The target is a TIL domain-containing protein from Zophobas morio.

Target sequence: MDYKFILFLILFSIIWKTSTAIECGENEEPTDCLDPCLPTCLQPYHVTCNFFVCNEGCQCKPGFLRSGPGESCIAPTECGAYCLENQEYTSCGSECPDTCTLRNQKCTDNCVMGCYCKKNYILDWLMGECILEESCFLAS

Starting nanobody binder, numbered sequentially along the chain: EVQLQASGGGLVQAGGSLRLSCAASRSISNIKQSGWYRQAPGKQRELVASIIINGRIKYPDSVKGRFAISRDNAENTVYLQMNSLKPEDTAVYYCNTYVDERTLFWGQGTQVTVSS

The two are predicted to dock like this:
């Protein structure tokens, strides 16, 4: 009788102990070296990134990306639901989109799925916001 | 190789203040934006403050009015003044800097612990 209660407490403690490990959300996996430079649906563009310290955390499983910074991991084809007001989803966007200051850049012809500026909008800078193209610069 | 180092963290009681610094190991030209982020155990890294070269500043609602980001262009140093600290501000704080719009440097973090 008492040993069954003790076994229950031991099993409960074992389960509770294993549940103290880092829990990751849906479509996430634990990693010892979280990459802080991974693209998101809202910012699908590649940047050259340098970091020197690995941190534990949850990153998206292969084939998934975050809908936005700190948000859930989703399939790239689902990015359209998360695009901001001046953005639209495309399955074939540029790795190096134009900005107010960076025009006509050459990069690969690879298609990148994600949220890109709507027609007549342009990034004010690569990691900035989509603004009306006519508003480039004299607004800063 | 350029390295960013965040410093100034520590243990502080709720309601207290800390000032964080982010210094580069060598001079960096053409900085476009710098930012402060934080990551608590089991949570995603989140923006705390950002400042672009033209002086525009962003804060999330969770820190607005309590935190202030600033830059010293002469020293290439970015600061985060944190006031009215709460236990939920406990995290490792990181800084980053964008150069030439396309190159991102992340710094080493500094631990901030706010006791209740």
């Amino acid at each position: 009788m008492d040993y069954k209660f003790i076994l229950f407490l031991i099993l409960f403690s074992i389960i509770w102990k294993t549940s103290t490990a880092i829990e990751c959300g849906e479509n996430e996996e634990p990693t010892d070296c979280l990459d802080p430079c991974l693209p998101t649906c809202l910012q699908p563009y590649h940047v050259t990134c340098n970091f020197f310290v690995c941190n534990e955390g949850c990153q998206c499983k292969p084939g998934f990306l975050r809908s936005g910074p700190g948000e859930s991991c989703i399939a790239p084809t689902e990015c359209g639901a998360y695009c901001l007001e001046n953005q639209e989803y495309t399955s074939c966007g540029s790795e190096c989109p134009d900005t107010c200051t960076l025009r006509n850049q050459k990069c690969t012809d690879n298609c990148v799925m994600g949220c890109y500026c709507k027609k007549n909008y342009i990034l004010d800078w690569l990691m900035g916001e989509c603004i009306l193209e006519e508003s480039c610069f004299l607004a800063s | 190789e350029v390295q960013l180092q965040a410093s100034g963290g520590g243990l502080v009681q709720a309601g207290g203040s800390l000032r964080l610094s982010c210094a580069a190991s060598r001079s960096i030209s053409n900085i476009k934006q710098s930012g402060w982020y934080r990551q608590a155990p089991g949570k995603q890294r989140e923006l705390v403050a950002s400042i672009i070269i033209n002086g525009r500043i962003k804060y999330p609602d969770s820190v607005k009015g309590r935190f202030a980001i600033s830059r010293d262009n002469a020293e290439n140093t970015v600061y985060l003044q944190m006031n009215s600290l709460k236990p939920e501000d406990t995290a490792v704080y990181y800084c980053n800097t964008y150069v030439d719009e396309r190159t991102l440097f992340w710094g080493q973090g500094t631990q901030v612990t706010v006791s209740s």

All structures and binding outcomes here are computational predictions, and none has been measured.

## Design 1: position 105

Problem: Binder Phe105, in the CDR3 loop, rests against target Asn50. What follows from changing Phe105 to Ile?

Solution: Predicted binding is essentially unchanged, and the parent sequence, the best so far, keeps Phe. Ile hardly reaches Asn50, suggesting that this side-chain contact matters little.

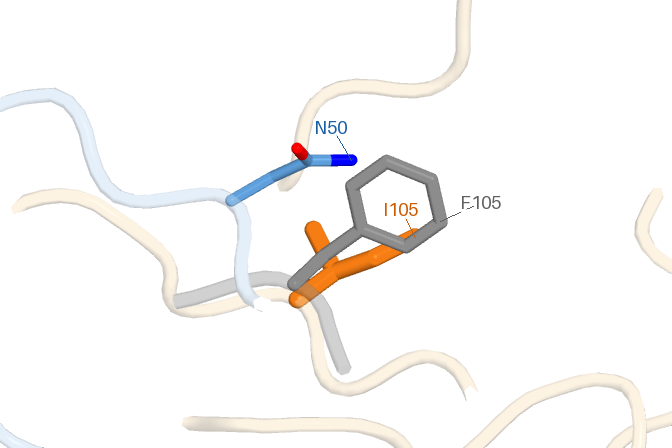
Phe105 to Ile beside target Asn50, with the old side chain gray, the new orange and the target blue. Here and below, any dashes link polar atoms that lie close in one sampled model; the text goes by what most predictions agree on, which may be fewer bonds.

## Design 2: positions 98 and 103

Problem: In CDR3, Tyr98 lies against target Trp125 and Met127, while Thr103 grazes target Thr48 and Asn50. How do Tyr98 to Lys and Thr103 to Pro fare?

Solution: Predicted binding is greatly reduced, and both are discarded. No reliable pose emerges. Lys may put charge on a hydrophobic patch, or Pro may distort the neighboring backbone.

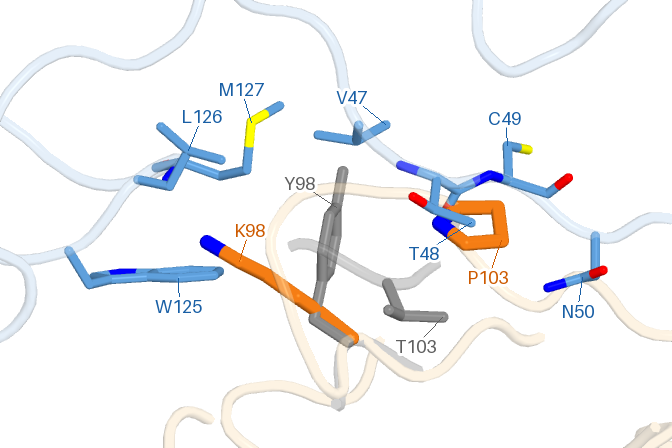
Tyr98 to Lys and Thr103 to Pro, overlaid on the parent pose near target Thr48, Trp125 and Met127.

## Design 3: position 32

Problem: Lys32 in CDR1 leans on target Trp125. What does Lys32 to Gln do?

Solution: The replacement is predicted to stabilize the complex and joins the parent sequence. The binder shifts, with Gln hydrogen bonding to target Thr101 and contacting Leu102, while binder Ile52 meets target Asp124 and Trp125. These gains apparently outweigh some lost contacts.

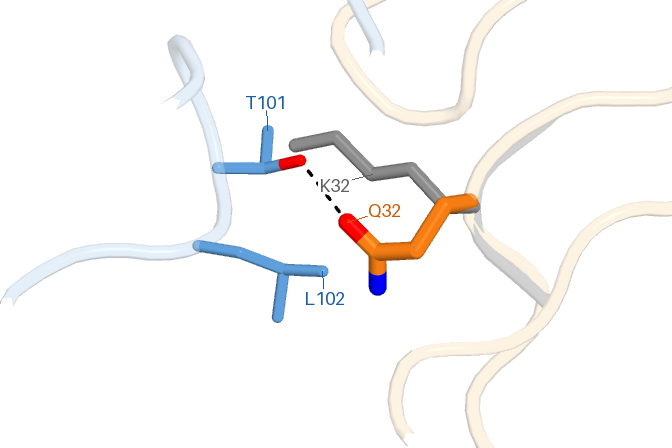
Lys32 to Gln near target Thr101 and Leu102, with the old binder overlaid on the new pose.

## Design 4: positions 57 and 102

Problem: Ile57 in CDR2 skims target Ser140. Arg102 in CDR3 hydrogen bonds to the target backbone at Thr48 and Glu95 and touches Cys96. What about Ile57 to Arg with Arg102 to Asn?

Solution: This design is expected to be a much weaker binder and is dropped. Arg57's backbone bonds to Ser140. Asn102 retains the Thr48 bond and meets target Val47 and Leu126, but loses Glu95 and Cys96. Its shorter reach may be responsible, though neither replacement is tested alone.

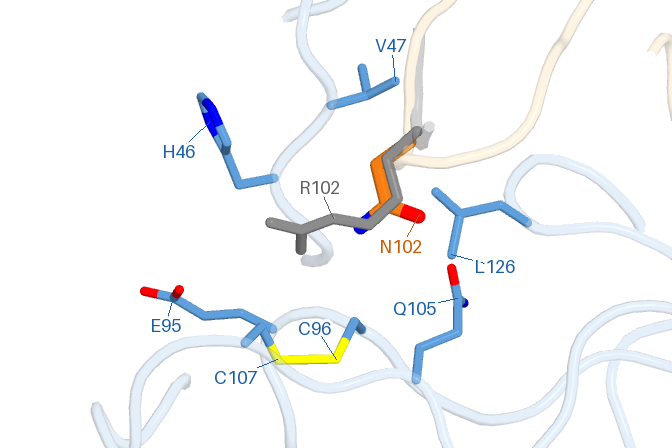
Arg102 to Asn among target Val47, Glu95, Cys96 and Leu126.

## Design 5: positions 33 and 98

Problem: Gln33 in CDR1 contacts target Trp125, and binder Tyr98 now touches target Trp125 and Leu126. What comes of Gln33 to Tyr and Tyr98 to Phe?

Solution: Predicted binding is improved, and both carry forward. Each keeps its partners, and Phe98 adds target Val47. A new ring at 33 and the removal of a hydroxyl at 98 could both suit this nonpolar surface.

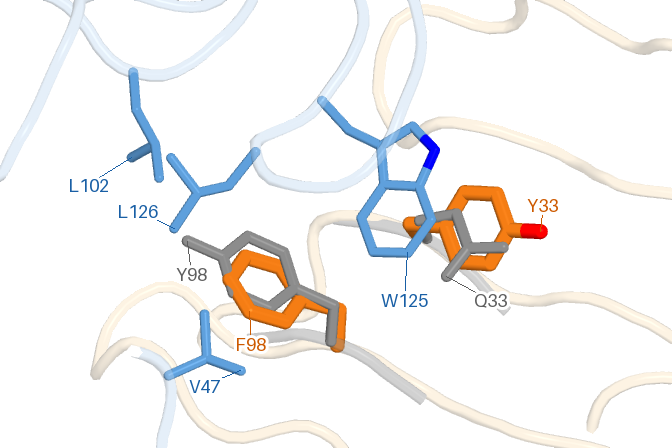
Gln33 to Tyr and Tyr98 to Phe around target Val47, Trp125 and Leu126.

## Design 6: position 104

Problem: Leu104 in CDR3 nestles against target Cys37 and Trp125, its backbone pairing with target Thr48 and Asn50. How does Leu104 to Thr turn out?

Solution: It is predicted to be severely damaging, so Leu stays. The binder cannot be placed with confidence. In this parent sequence, small, polar Thr probably cannot make up for Leu's hydrophobic packing.

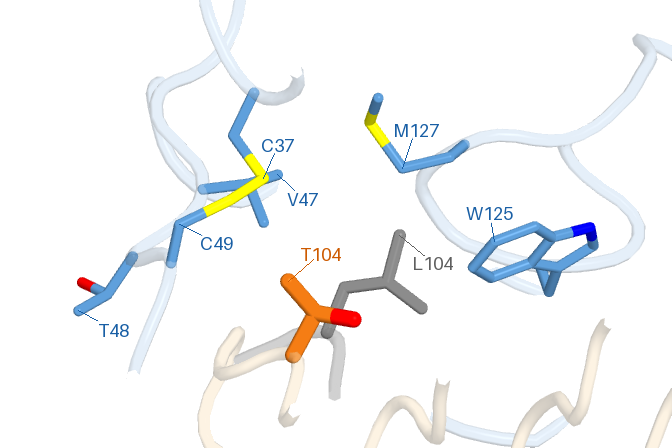
Leu104 to Thr near target Cys37, Thr48 and Trp125.

## Design 7: positions 98 and 103

Problem: Binder Phe98 covers target Val47, Trp125 and Leu126, and binder Thr103 touches target Thr48. What happens with Phe98 to Leu and Thr103 to Leu?

Solution: The pair is predicted to destabilize the complex sharply and is rejected. Without a dependable pose, the cause is uncertain. Leu may fit Trp125 less well than a flat ring, or support an extended backbone less well than Thr.

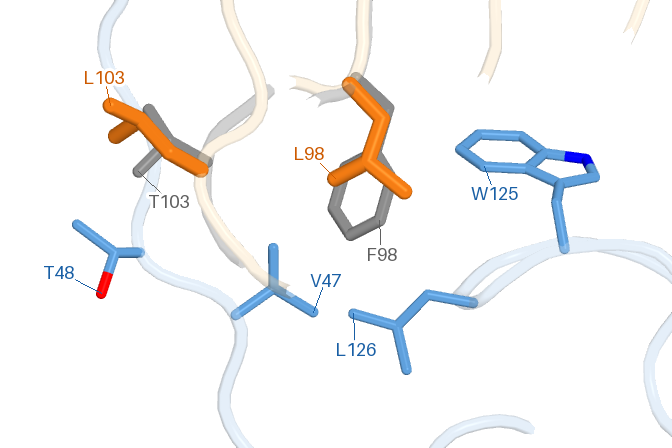
Phe98 to Leu and Thr103 to Leu near target Val47, Thr48, Trp125 and Leu126.

## Design 8: positions 57, 103 and 104

Problem: Binder Ile57 bonds through its backbone to target Ser140, Thr103 meets target Thr48, and Leu104 contacts target Cys37 and Trp125. Where do Ile57 to Val, Thr103 to Ile and Leu104 to Val lead?

Solution: Predicted binding is far lower, and the parent sequence stands. The backbone bonds survive, but Ile103 only brushes Thr48 and Asn50, and Val104 switches to target Val47 and Cys49. Backbone pairing alone seems insufficient.

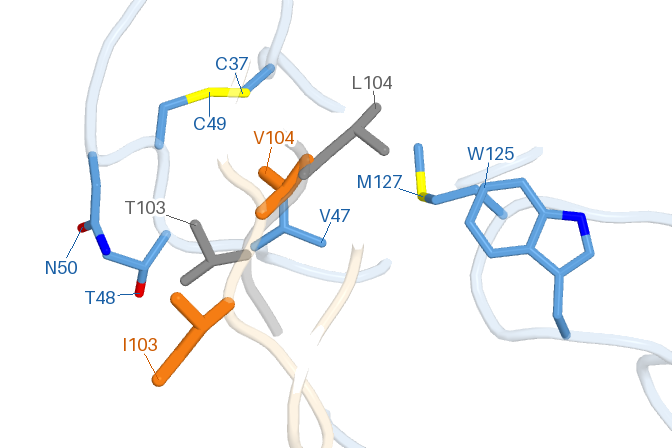
Thr103 to Ile and Leu104 to Val along target Val47, Thr48, Cys49 and Asn50.

## Design 9: positions 52 and 103

Problem: Ile52 in CDR2 sits against target Asp124, and binder Thr103 against target Thr48. What is the effect of Ile52 to Val with Thr103 to Ile?

Solution: A weaker binder is expected, and neither is kept. Val52 touches target Trp125 instead, while Ile103 again loosens contact with Thr48, a possible shared cause with the previous design.

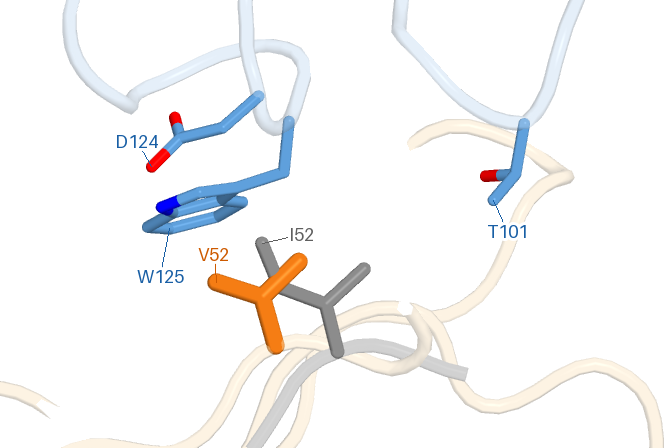
Ile52 to Val near target Thr101, Asp124 and Trp125.

## Design 10: positions 52, 56 and 104

Problem: In CDR2, Ile52 and Arg56 contact target Asp124 and Ile131 respectively, while binder Leu104 meets target Cys37 and Trp125. What results from Ile52 to Thr, Arg56 to Lys and Leu104 to Thr?

Solution: Together they are predicted to be advantageous, and all enter the parent sequence. In a shifted pose, Lys56 forms a salt bridge with target Glu129, and Thr52 grazes Trp125. Thr104 keeps its backbone pairing, touches target Cys49 and adds a bond to target Asn50. Binder Gln32 returns to Trp125, and framework Gln39 bonds to target Asn55. Since Thr104 alone is predicted to be damaging, the CDR2 replacements probably permit a pose that accommodates it.

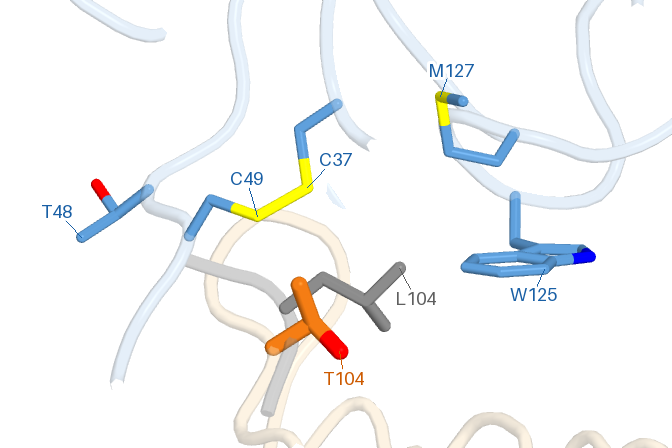
Leu104 to Thr near target Cys37, Thr48, Cys49 and Trp125.

## Design 11: position 101

Problem: Glu101 in CDR3 hydrogen bonds to target Thr99, Thr101 and the Leu126 backbone, and lies against Leu102 and Trp125. How does Glu101 to Pro compare?

Solution: Predicted binding is reduced, so Glu remains. Pro scarcely touches the target and lacks a carboxylate to accept those bonds. A new bond from binder Asp100 to target Thr101 apparently cannot compensate.

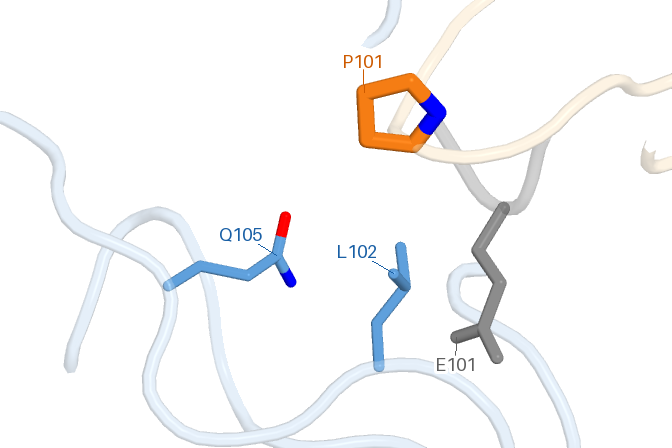
Glu101 to Pro near target Leu102 and Gln105, with the old binder overlaid on the new pose.

## Design 12: positions 101 and 104

Problem: Binder Glu101 holds that same network, and Thr104 runs along target Thr48, Cys49 and Asn50. What do Glu101 to Thr and Thr104 to Ile bring?

Solution: They are predicted to destabilize the complex greatly and are set aside. The pose moves, and binder Thr101 finds no lasting partner. Ile104 contacts target Val47, Cys49 and Met127, which likely cannot offset the missing Glu bonds.

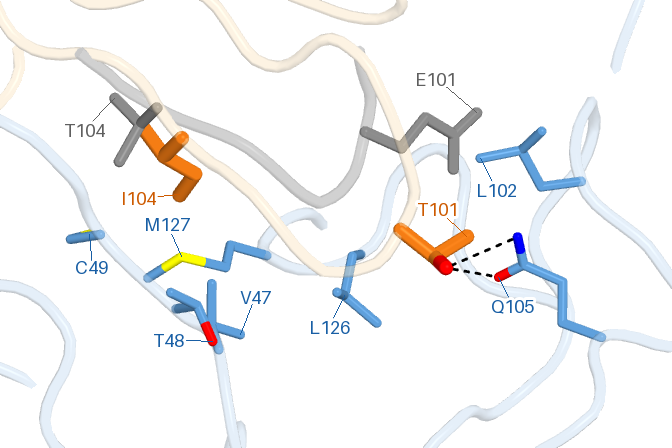
Glu101 to Thr and Thr104 to Ile near target Val47, Cys49, Leu102 and Met127.

## Design 13: positions 32, 33 and 98

Problem: Binder Gln32, Tyr33 and Phe98 surround target Trp125, with Phe98 also reaching target Val47 and Met127. What follows from Gln32 to Tyr, Tyr33 to Ile and Phe98 to Tyr?

Solution: The combination is predicted to be damaging and is not adopted. Ile33 keeps Trp125, but Tyr32 barely reaches it, Tyr98 loses Val47, and binder Lys56 loses its salt bridge. Any of these losses could contribute.

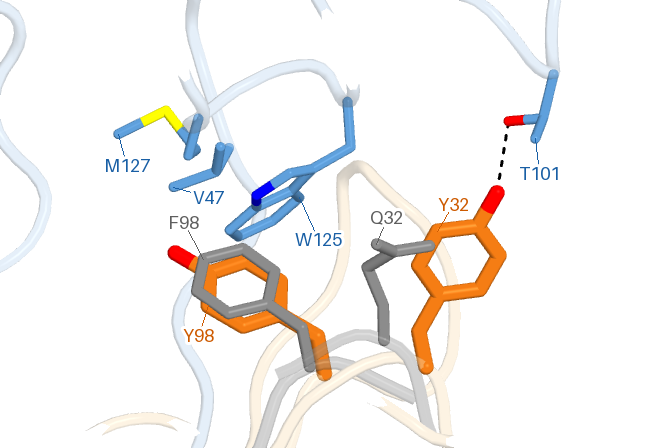
Gln32 to Tyr and Phe98 to Tyr near target Val47, Thr101, Trp125 and Met127.

## Design 14: positions 33, 58 and 104

Problem: Binder Tyr33 touches target Trp125, Lys58 in CDR2 pairs with target Glu129, and Thr104 follows target Thr48 through Asn50. How do Tyr33 to Gly, Lys58 to Arg and Thr104 to Val fare?

Solution: A far weaker binder is expected, leaving the parent sequence in place. No trustworthy pose is available to explain why, though stripping away the ring at 33 is a plausible cause.

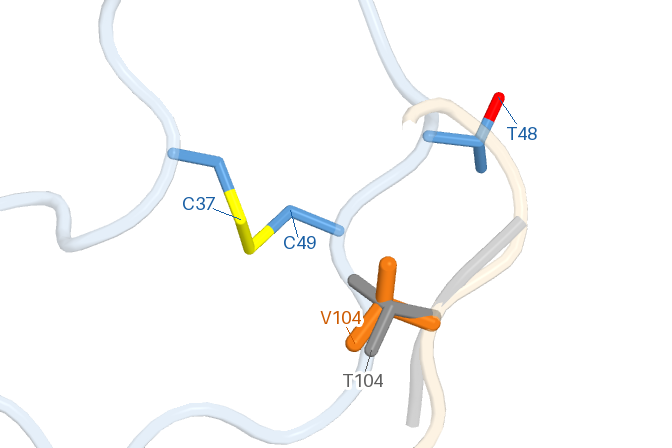
Thr104 to Val, overlaid on the parent pose near target Cys37, Thr48 and Cys49.

## Design 15: position 32

Problem: Binder Gln32 rests on target Trp125. What does Gln32 to Pro do?

Solution: Predicted binding is reduced, and Gln is retained. Pro still contacts Trp125, so the local contacts offer no explanation. Its rigid ring may constrain CDR1 unfavorably.

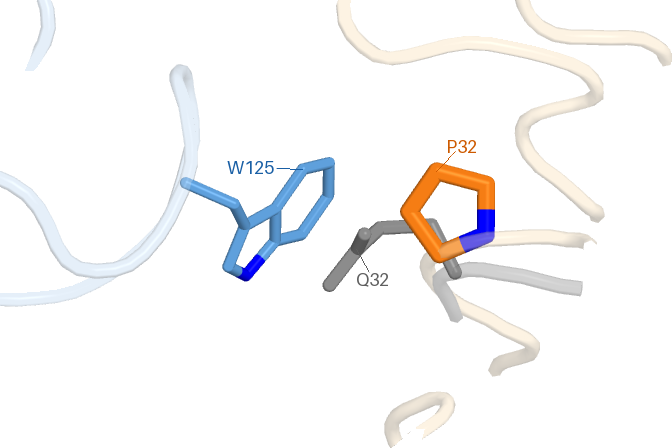
Gln32 to Pro beside target Trp125.

## What the target wants

Design 10 is the overall best and is expected to be a much stronger binder than the start. It carries Lys32 to Gln, Gln33 to Tyr, Ile52 to Thr, Arg56 to Lys, Tyr98 to Phe and Leu104 to Thr.

Final sequence: EVQLQASGGGLVQAGGSLRLSCAASRSISNIQYSGWYRQAPGKQRELVASITINGKIKYPDSVKGRFAISRDNAENTVYLQMNSLKPEDTAVYYCNTFVDERTTFWGQGTQVTVSS

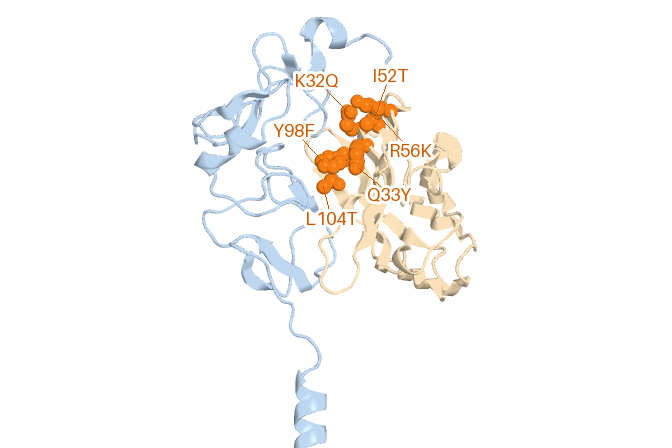
The final complex, with the target pale blue, the binder pale orange and the replaced side chains as orange spheres.

The predictions favor a binder whose backbone at 102, 104 and 106 pairs with target Thr48 and Asn50. Around target Trp125, they favor neutral Gln32 with aromatic Tyr33 and Phe98. Charged binder residues supply the flanking contacts: Glu101 to target Thr99 and Thr101, long Arg102 to the target backbone, and Lys56 and Lys58 to target Glu129.

Binder position 105 tolerates Ile, while Thr104 is favored only in the company of Thr52 and Lys56. The predictions disfavor Pro at 32 or 101. They also disfavor designs that lose a ring at 33 or 98, shorten Arg102 or replace Thr103, although that evidence comes only from combined replacements.